Nanobody Design Against an Ester Cyclase

The target is an ester cyclase from a candidate division KSB1 bacterium: MFEDNKALIRQYLAALSGKDKPESIVNIYVSDEKLRQHIKQFESAFPRYKLTLDDMIAEGNKVAVRATWHGIHKGEFMGIQPTSKQVALTGILIYRIVNGRIVDHWMSFDNLELMRQFGVIPDD

The starting nanobody, numbered sequentially along its chain, is: EVQLQASGGGLVQAGGSLRLSCAASRSISDLIIMGWYRQAPGKQRELVASIYIDGTTKYPDSVKGRFAISRDNAENTVYLQMNSLKPEDTAVYYCNTMTQDLFIFWGQGTQVTVSS

Predicted starting complex, target first:
């Protein structure tokens, strides 16, 4: 059971990380509408963005992932014009899986660091 | 999840002022960024003001010096003060935010019409 859910997350990342993310492919793995919209919005600003799996644990119908997100800022994002900067953030994601699909999703990344890497908030 | 309600639009003469409000369904004190956008017919949606958690504000040149964004954490509301309005400011105005979970939420638009 845990290994099936881990395998799903590996398949999901292999299908999308570093690649175009058409809705038809996203919808195979994701039924959570908030996550679908997140993927669409971030792909628009960071074409073919990558989520590298650093660690993964599973319990019940949840999979927790320690990951590194990578993108190149090529599109407008929250009003910030493209900077062409490479951005990398580490963080934690938790997926809830039912019937082979991600039905809920939580993530925690250093959002202040994202803004610093854009150059819109001063460095520490 | 954040629900945003934009209001305060209307008809105003050129040179006049309006204040838009964006009321949030939850506390805004931990939101990293909130923004105001506008979309005129046949044009793409564009940013007109943003405010960051540290109080930093940003404006494009087209509105700098005329528009001011502010927030009131006690009222869970972000404001856009628009002064010296021009007919080219006519648009539907929207607010948005990104939560700490990196989810982006948009409010419904409010129409601003500036007559010459």
């Amino acid at each position: 059971m845990f290994e099936d859910n881990k395998a799903l997350i590996r398949q999901y990342l292999a299908a999308l990380s570093g690649k175009d993310k058409p809705e038809s492919i996203v919808n195979i793995y994701v039924s959570d509408e908030k996550l679908r919209q997140h993927i669409k919005q971030f792909e628009s600003a960071f074409p073919r963005y990558k989520l590298t799996l650093d660690d993964m644990i599973a319990e019940g119908n949840k999979v927790a992932v320690r990951a590194t997100w990578h993108g190149i800022h090529k599109g407008e994002f929250m009003g910030i014009q493209p900077t062409s900067k490479q951005v990398a953030l580490t963080g934690i994601l938790i997926y809830r899986i039912v019937n082979g699909r991600i039905v809920d999703h939580w993530m925690s990344f250093d959002n202040l660091e994202l803004m610093r890497q854009f150059g819109v908030i001063p460095d520490d | 999840e954040v629900q945003l309600q934009a209001s305060g639009g209307g008809l105003v003469q050129a040179g006049g002022s309006l204040r838009l409000s964006c009321a949030a369904s939850r506390s805004i004190s931990d939101l990293i960024i909130m923004g105001w956008y506008r979309q005129a017919p046949g044009k793409q949606r564009e940013l007109v003001a943003s405010i960051y958690i540290d109080g930093t504000t940003k404006y494009p040149d087209s509105v700098k010096g005329r528009f001011a964004i502010s927030r009131d954490n006690a009222e869970n509301t972000v404001y856009l003060q628009m002064n010296s309005l021009k007919p080219e400011d006519t648009a539907v105005y929207y607010c948005n935010t990104m939560t700490q979970d990196l989810f982006i939420f948009w409010g419904q638009g409010t129409q601003v019409t500036v007559s010459s």

All structures and outcomes here are computed predictions, and none is a measurement.

1. What does I104->Y in the binder's CDR3 do? The variant is predicted to bind far worse than the starting design, which remains the current lead. I104 rests against target Q41, F77 and M78, whereas the tyrosine version cannot be placed reliably. A bulky ring may not fit where the compact isoleucine sits.

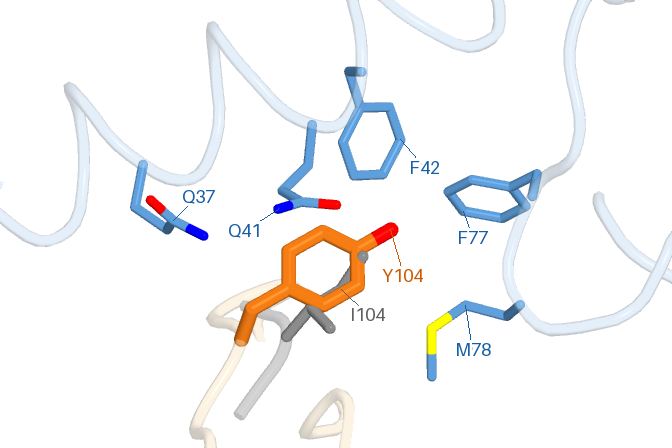
Binder replacement I104->Y near target Q37, Q41, F42, F77 and M78, with the old side chain gray, the new one orange and target residues blue. In every panel, a dashed line is a polar contact in that particular model; the discussion ignores those that don't recur across predictions.

2. How does I33->E in CDR1 fare? Predicted binding is much worse, so the current lead stays. I33 touches target M78, and with glutamate the binder's position becomes uncertain. Putting a charge against a nonpolar methionine is a plausible cause, since it gives up water without gaining a partner.

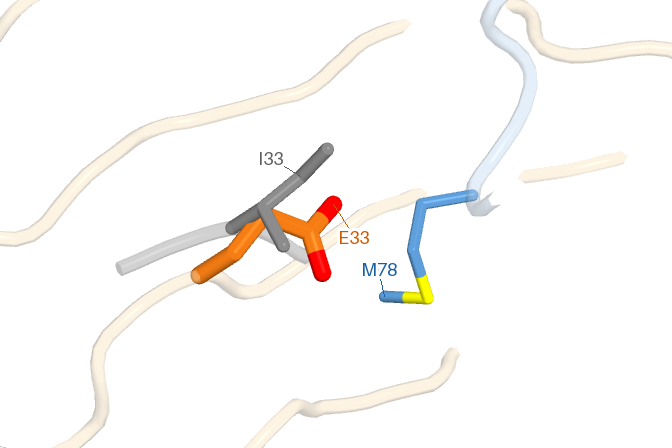
Binder replacement I33->E beside target M78.

3. What follows from D54->L in CDR2? The variant is predicted to bind about as well as the current lead and is not kept. D54 only grazes target I121 and P122. Leucine settles against I121, but binder Y52 loses its own contact with that residue, so the gain may be little more than an exchange.

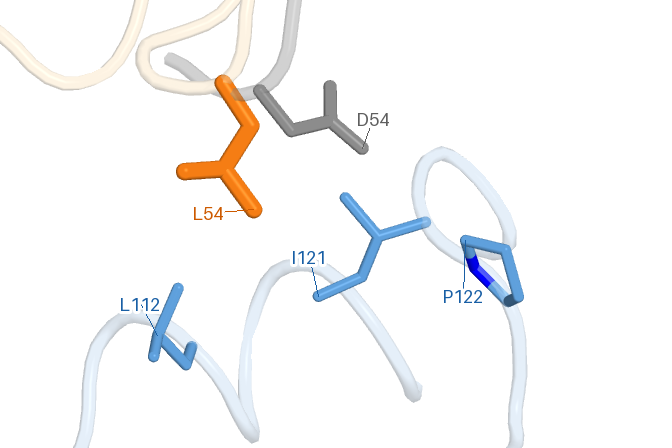
Binder replacement D54->L with target L112, I121 and P122.

4. What happens when N96->M and L102->M are combined in CDR3? The pair is predicted to bind far worse and is dropped. In the current lead, N96 hardly reaches target M78, while L102 lies against target H38, F42, M107 and F109 and hydrogen-bonds to H38 through its backbone. The variant has no dependable binding geometry, and this trial cannot divide the blame between the replacements.

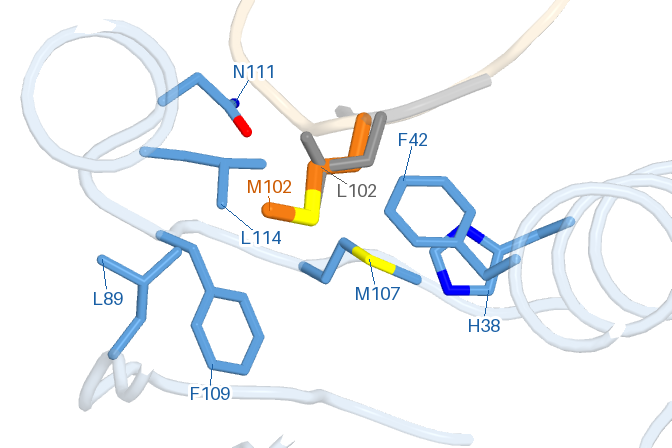
Binder replacement L102->M among target H38, F42, L89, M107, F109, N111 and L114.

5. What about N96->D alone? This too is predicted to bind much worse, leaving the current lead in place. Aspartate has nearly the shape of asparagine but adds a negative charge, and the modelled complex becomes uncertain. The faint original contact with target M78 does not explain so large an effect.

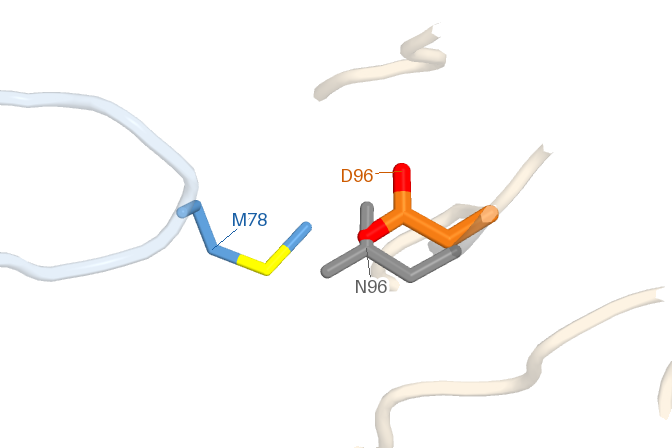
Binder replacement N96->D near target M78.

6. How does N96->L compare with the current lead? It is predicted to bind far worse and is discarded. Leucine might seem a natural neighbor for target M78, yet no reliable complex emerges. Since both charged and nonpolar replacements lose, N96 may help hold the binder's own structure at the base of CDR3, though the contacts cannot confirm this.

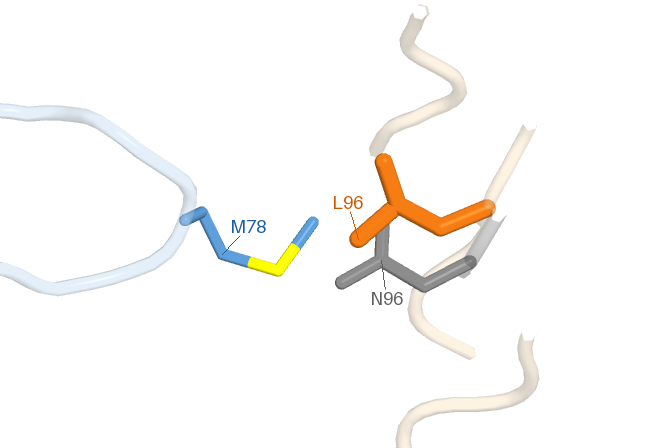
Binder replacement N96->L near target M78.

7. What is the effect of L102->Y in CDR3? The design is predicted to bind worse, and leucine stays. Tyrosine preserves the backbone hydrogen bond to target H38 and the packing on F42, M107 and F109. It also reaches target L114 and hydrogen-bonds to N111, but no longer packs against H38. That loss, or a polar hydroxyl in largely nonpolar surroundings, may outweigh the additions.

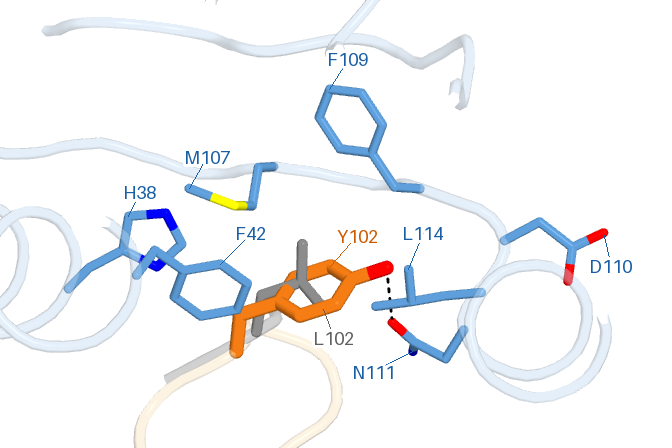
Binder replacement L102->Y among target H38, F42, M107, F109, D110, N111 and L114.

8. What does I33->G in CDR1 change? Predicted binding is essentially level, and the current lead is retained. Without a side chain, position 33 nearly loses touch with target M78. Meanwhile, binder Y52 takes over from binder Y37 in hydrogen-bonding to the M78 backbone, and Y37 bonds to target E76. Either isoleucine contributes little or these adjustments compensate.

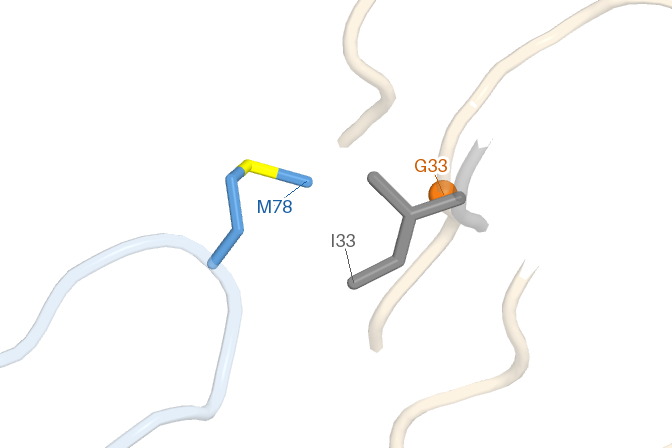
Binder replacement I33->G beside target M78.

9. Where does I33->D leave the design? It is predicted to bind far worse and is set aside. As with glutamate, isoleucine's contact with target M78 gives way to an uncertain placement of the binder. Having no side chain is tolerated, so the acidic group itself is probably the trouble.

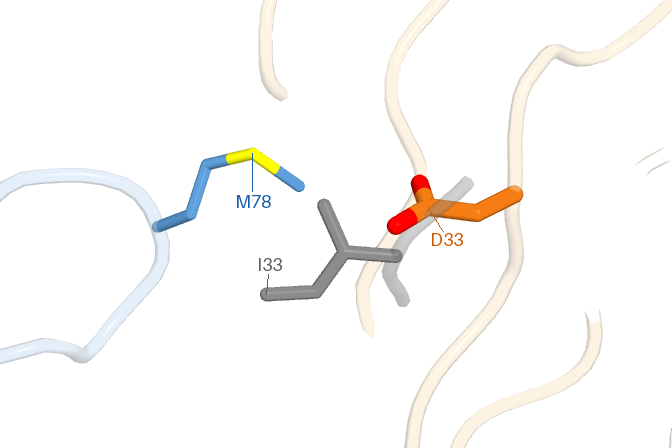
Binder replacement I33->D beside target M78.

10. How does I33->L turn out? Predicted binding is again much worse, and the current lead stands. Leucine matches isoleucine in size and nonpolar character, yet the model finds no trustworthy fit to the target. Its different branching could be awkward beside target M78, but the contacts offer no explanation.

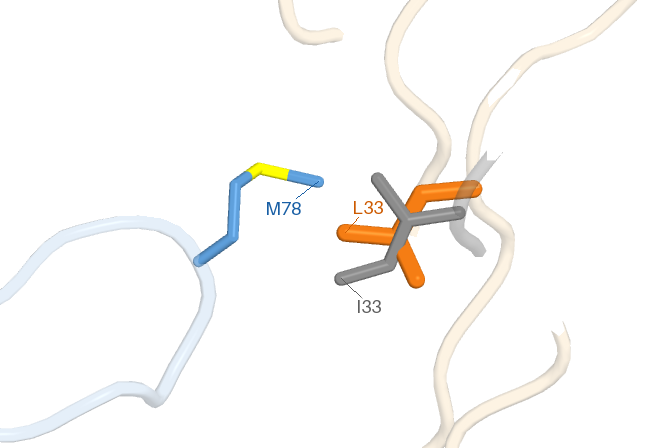
Binder replacement I33->L beside target M78.

11. What comes of pairing L102->M with I104->L in CDR3? The variant is predicted to bind worse and is not carried forward. The original residues cover target H38, F42, M107 and F109 from position 102, and Q41, F77 and M78 from position 104. Both replacements stay nonpolar, but neither can be placed with confidence. Shape may matter here, although neither change is tested alone.

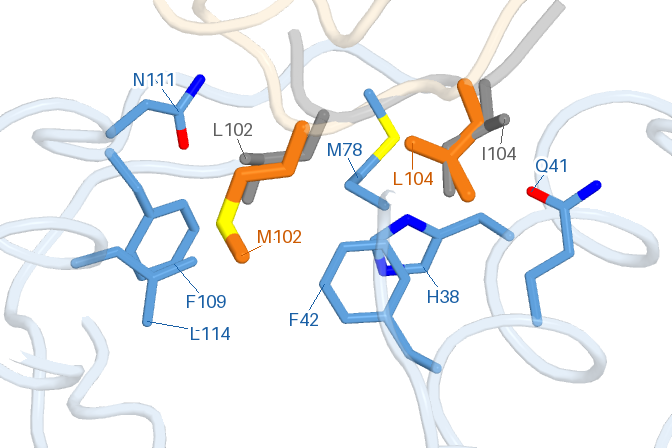
Binder replacements L102->M and I104->L with target H38, Q41, F42, M78, F109, N111 and L114.

12. What do I32->R in CDR1 and I53->T in CDR2 do together? They give a design predicted to bind far worse, so both isoleucines remain. I32 lies against target N111 and L112, and I53 brushes L112. The variant yields no reliable arrangement. Adding charge and polarity beside the target's leucine may be costly, but either replacement could be responsible.

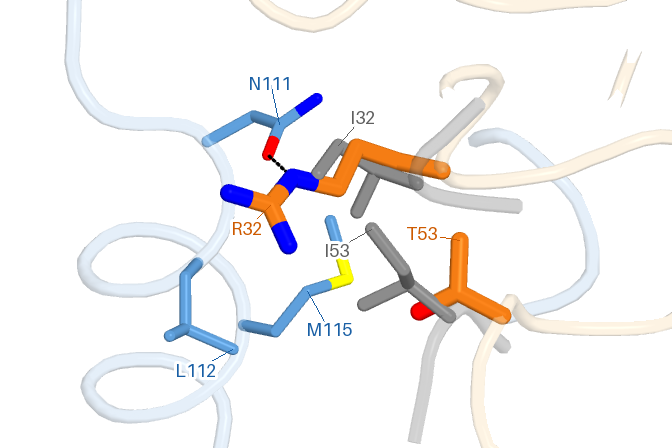
Binder replacements I32->R and I53->T with target N111, L112 and M115.

13. What results from D54->M in CDR2? Predicted binding hardly changes, and the current lead keeps its place. Like leucine, methionine turns a glancing contact into packing on target I121, while binder Y52 lets go of I121 and now touches target I80. Position 54 appears to be a tolerant spot at the edge of the interface.

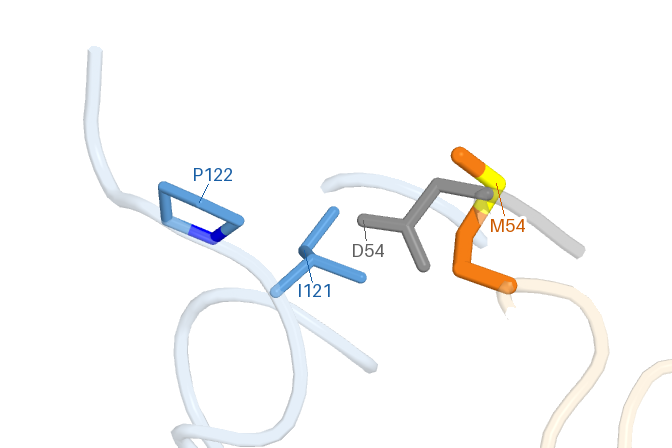
Binder replacement D54->M with target I121 and P122.

14. How does L102->W in CDR3 fare? This design is predicted to bind better and becomes the current lead. Tryptophan keeps leucine's contacts with target H38, F42, M107 and F109, including the backbone hydrogen bond. It also extends to target W69, L89 and L114 and hydrogen-bonds to N111, although binder I104 loses contact with target F77. Tyrosine also bonds to N111, so tryptophan's advantage more likely comes from filling this nonpolar pocket while staying against H38.

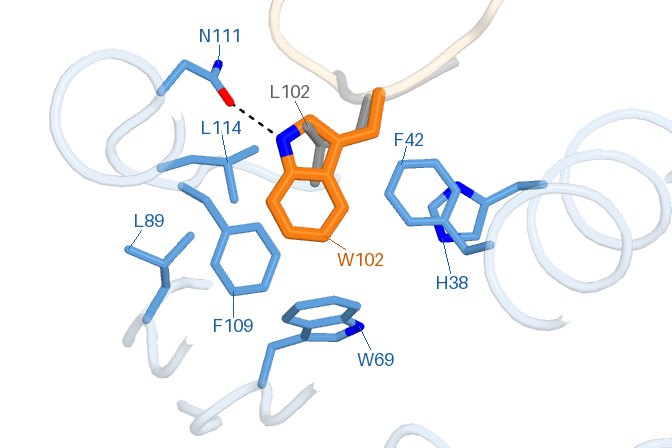
Binder replacement L102->W among target H38, F42, W69, L89, F109, N111 and L114.

15. With W102 in place, what does I33->Y in CDR1 do? The variant is predicted to bind far better and takes over as the current lead. Isoleucine touches target M78 and M115. Tyrosine gives up M115, packs on M78 and G79, and hydrogen-bonds to the G79 backbone. Binder Y37 trades its bonds to the M78 and G79 backbone for one to target E76, and binder Y52 bonds to the M78 backbone. The gain may come from pairing a flat packing surface with an uncharged hydrogen-bond donor, which none of the other residues tried here offers.

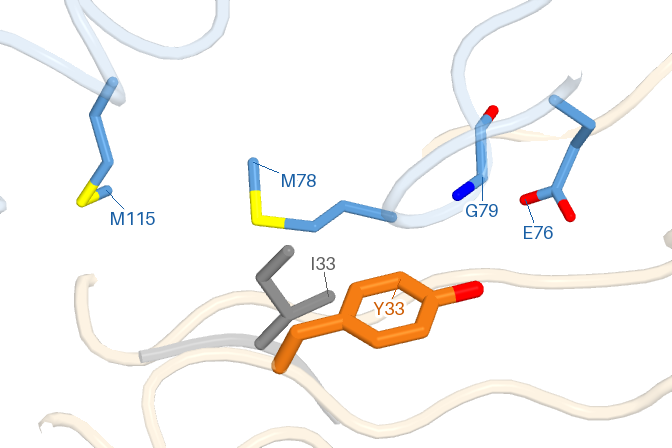
Binder replacement I33->Y with target E76, M78, G79 and M115.

16. What is the outcome of S50->N in CDR2? The variant is predicted to bind worse, so serine stays. S50 only skims target M78 and G79, whereas asparagine forms a hydrogen bond to the M78 backbone. The new bond does not account for the decline. Binder Y52 already bonds to that backbone, and a larger side chain may crowd the area.

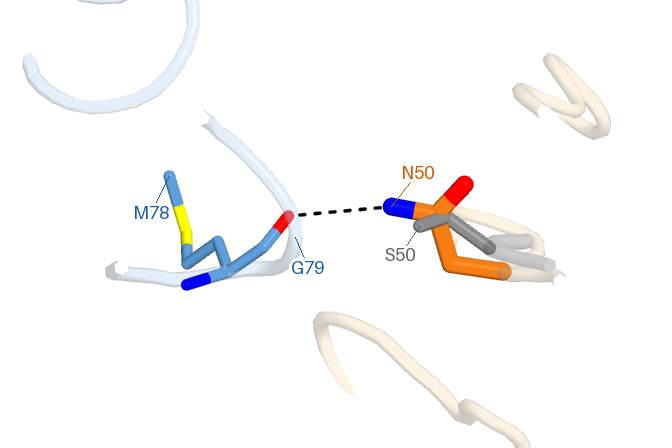
Binder replacement S50->N with target M78 and G79.

17. How do F103->L and F105->Y in CDR3 perform together? The pair is predicted to bind better, and both replacements enter the current lead. F103 touches target K34, H105 and M107, while leucine lies along the target helix at K34, Q37 and H38. Binder position 105 goes from no lasting contact to a light touch on Q37, and the backbone of binder I104 gains a hydrogen bond to Q37. CDR3 may sit more snugly on the helix, but neither replacement can be credited alone.

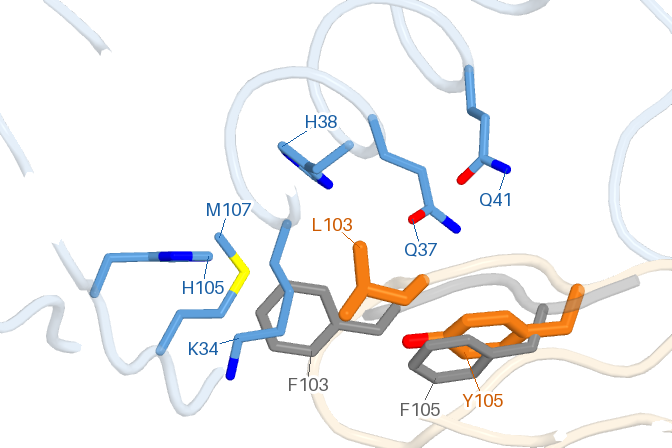
Binder replacements F103->L and F105->Y with target K34, Q37, H38, Q41, H105 and M107.

18. What does I53->R in CDR2 bring? The design is predicted to bind worse, and the current lead is unchanged. By now I53 packs against target M115, while arginine makes no persistent contact with the target. Its charged tip probably favors water, leaving the methionine less well covered.

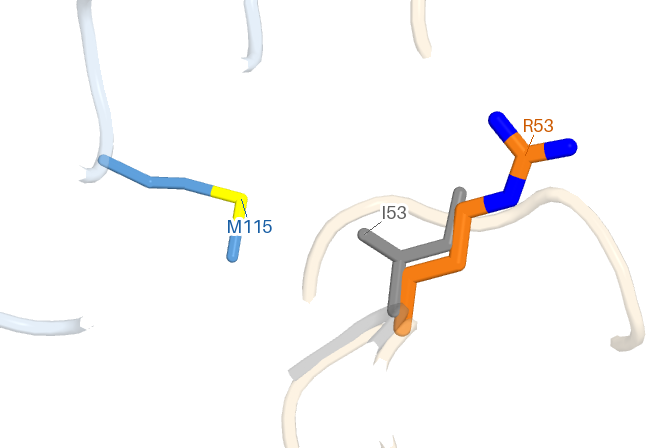
Binder replacement I53->R beside target M115.

The best design overall carries I33->Y, L102->W, F103->L and F105->Y. It has a confidently modelled interface and is predicted to bind far better than the starting nanobody.

Its sequence is: EVQLQASGGGLVQAGGSLRLSCAASRSISDLIYMGWYRQAPGKQRELVASIYIDGTTKYPDSVKGRFAISRDNAENTVYLQMNSLKPEDTAVYYCNTMTQDWLIYWGQGTQVTVSS

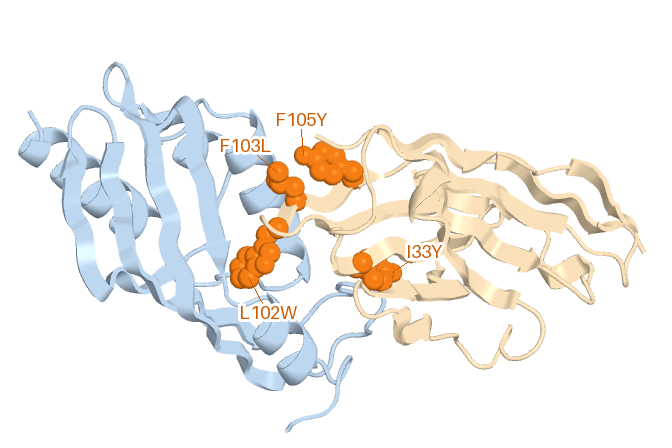
The whole final complex, with the target pale blue, the binder pale orange and the side chains that differ from the start as orange spheres.

Against this target, the predictions favor tryptophan at binder position 102, filling the pocket of target H38, F42, W69, L89, M107 and F109 and hydrogen-bonding to N111. They also favor tyrosine at binder position 33, lying on the target loop at M78 and G79 and bonding to its backbone. Binder Y37 and Y52 add hydrogen bonds to that loop, and binder L47 and M98 add nonpolar packing. Along the target helix from K34 to Q41, the preferred combination is binder L103, I104 and Y105, with the I104 backbone bonding to Q37 and Q41. Nonpolar binder I32 and I53 cover target M115.

The predictions argue against acidic residues or leucine at binder position 33, tyrosine at 102 or 104, asparagine at 50, arginine at 53, and the replacements tried at N96. Nonpolar residues at 54 bring no predicted gain. Overall, the modelled target favors closely fitting, uncharged side chains, and an extra hydrogen bond is not enough by itself.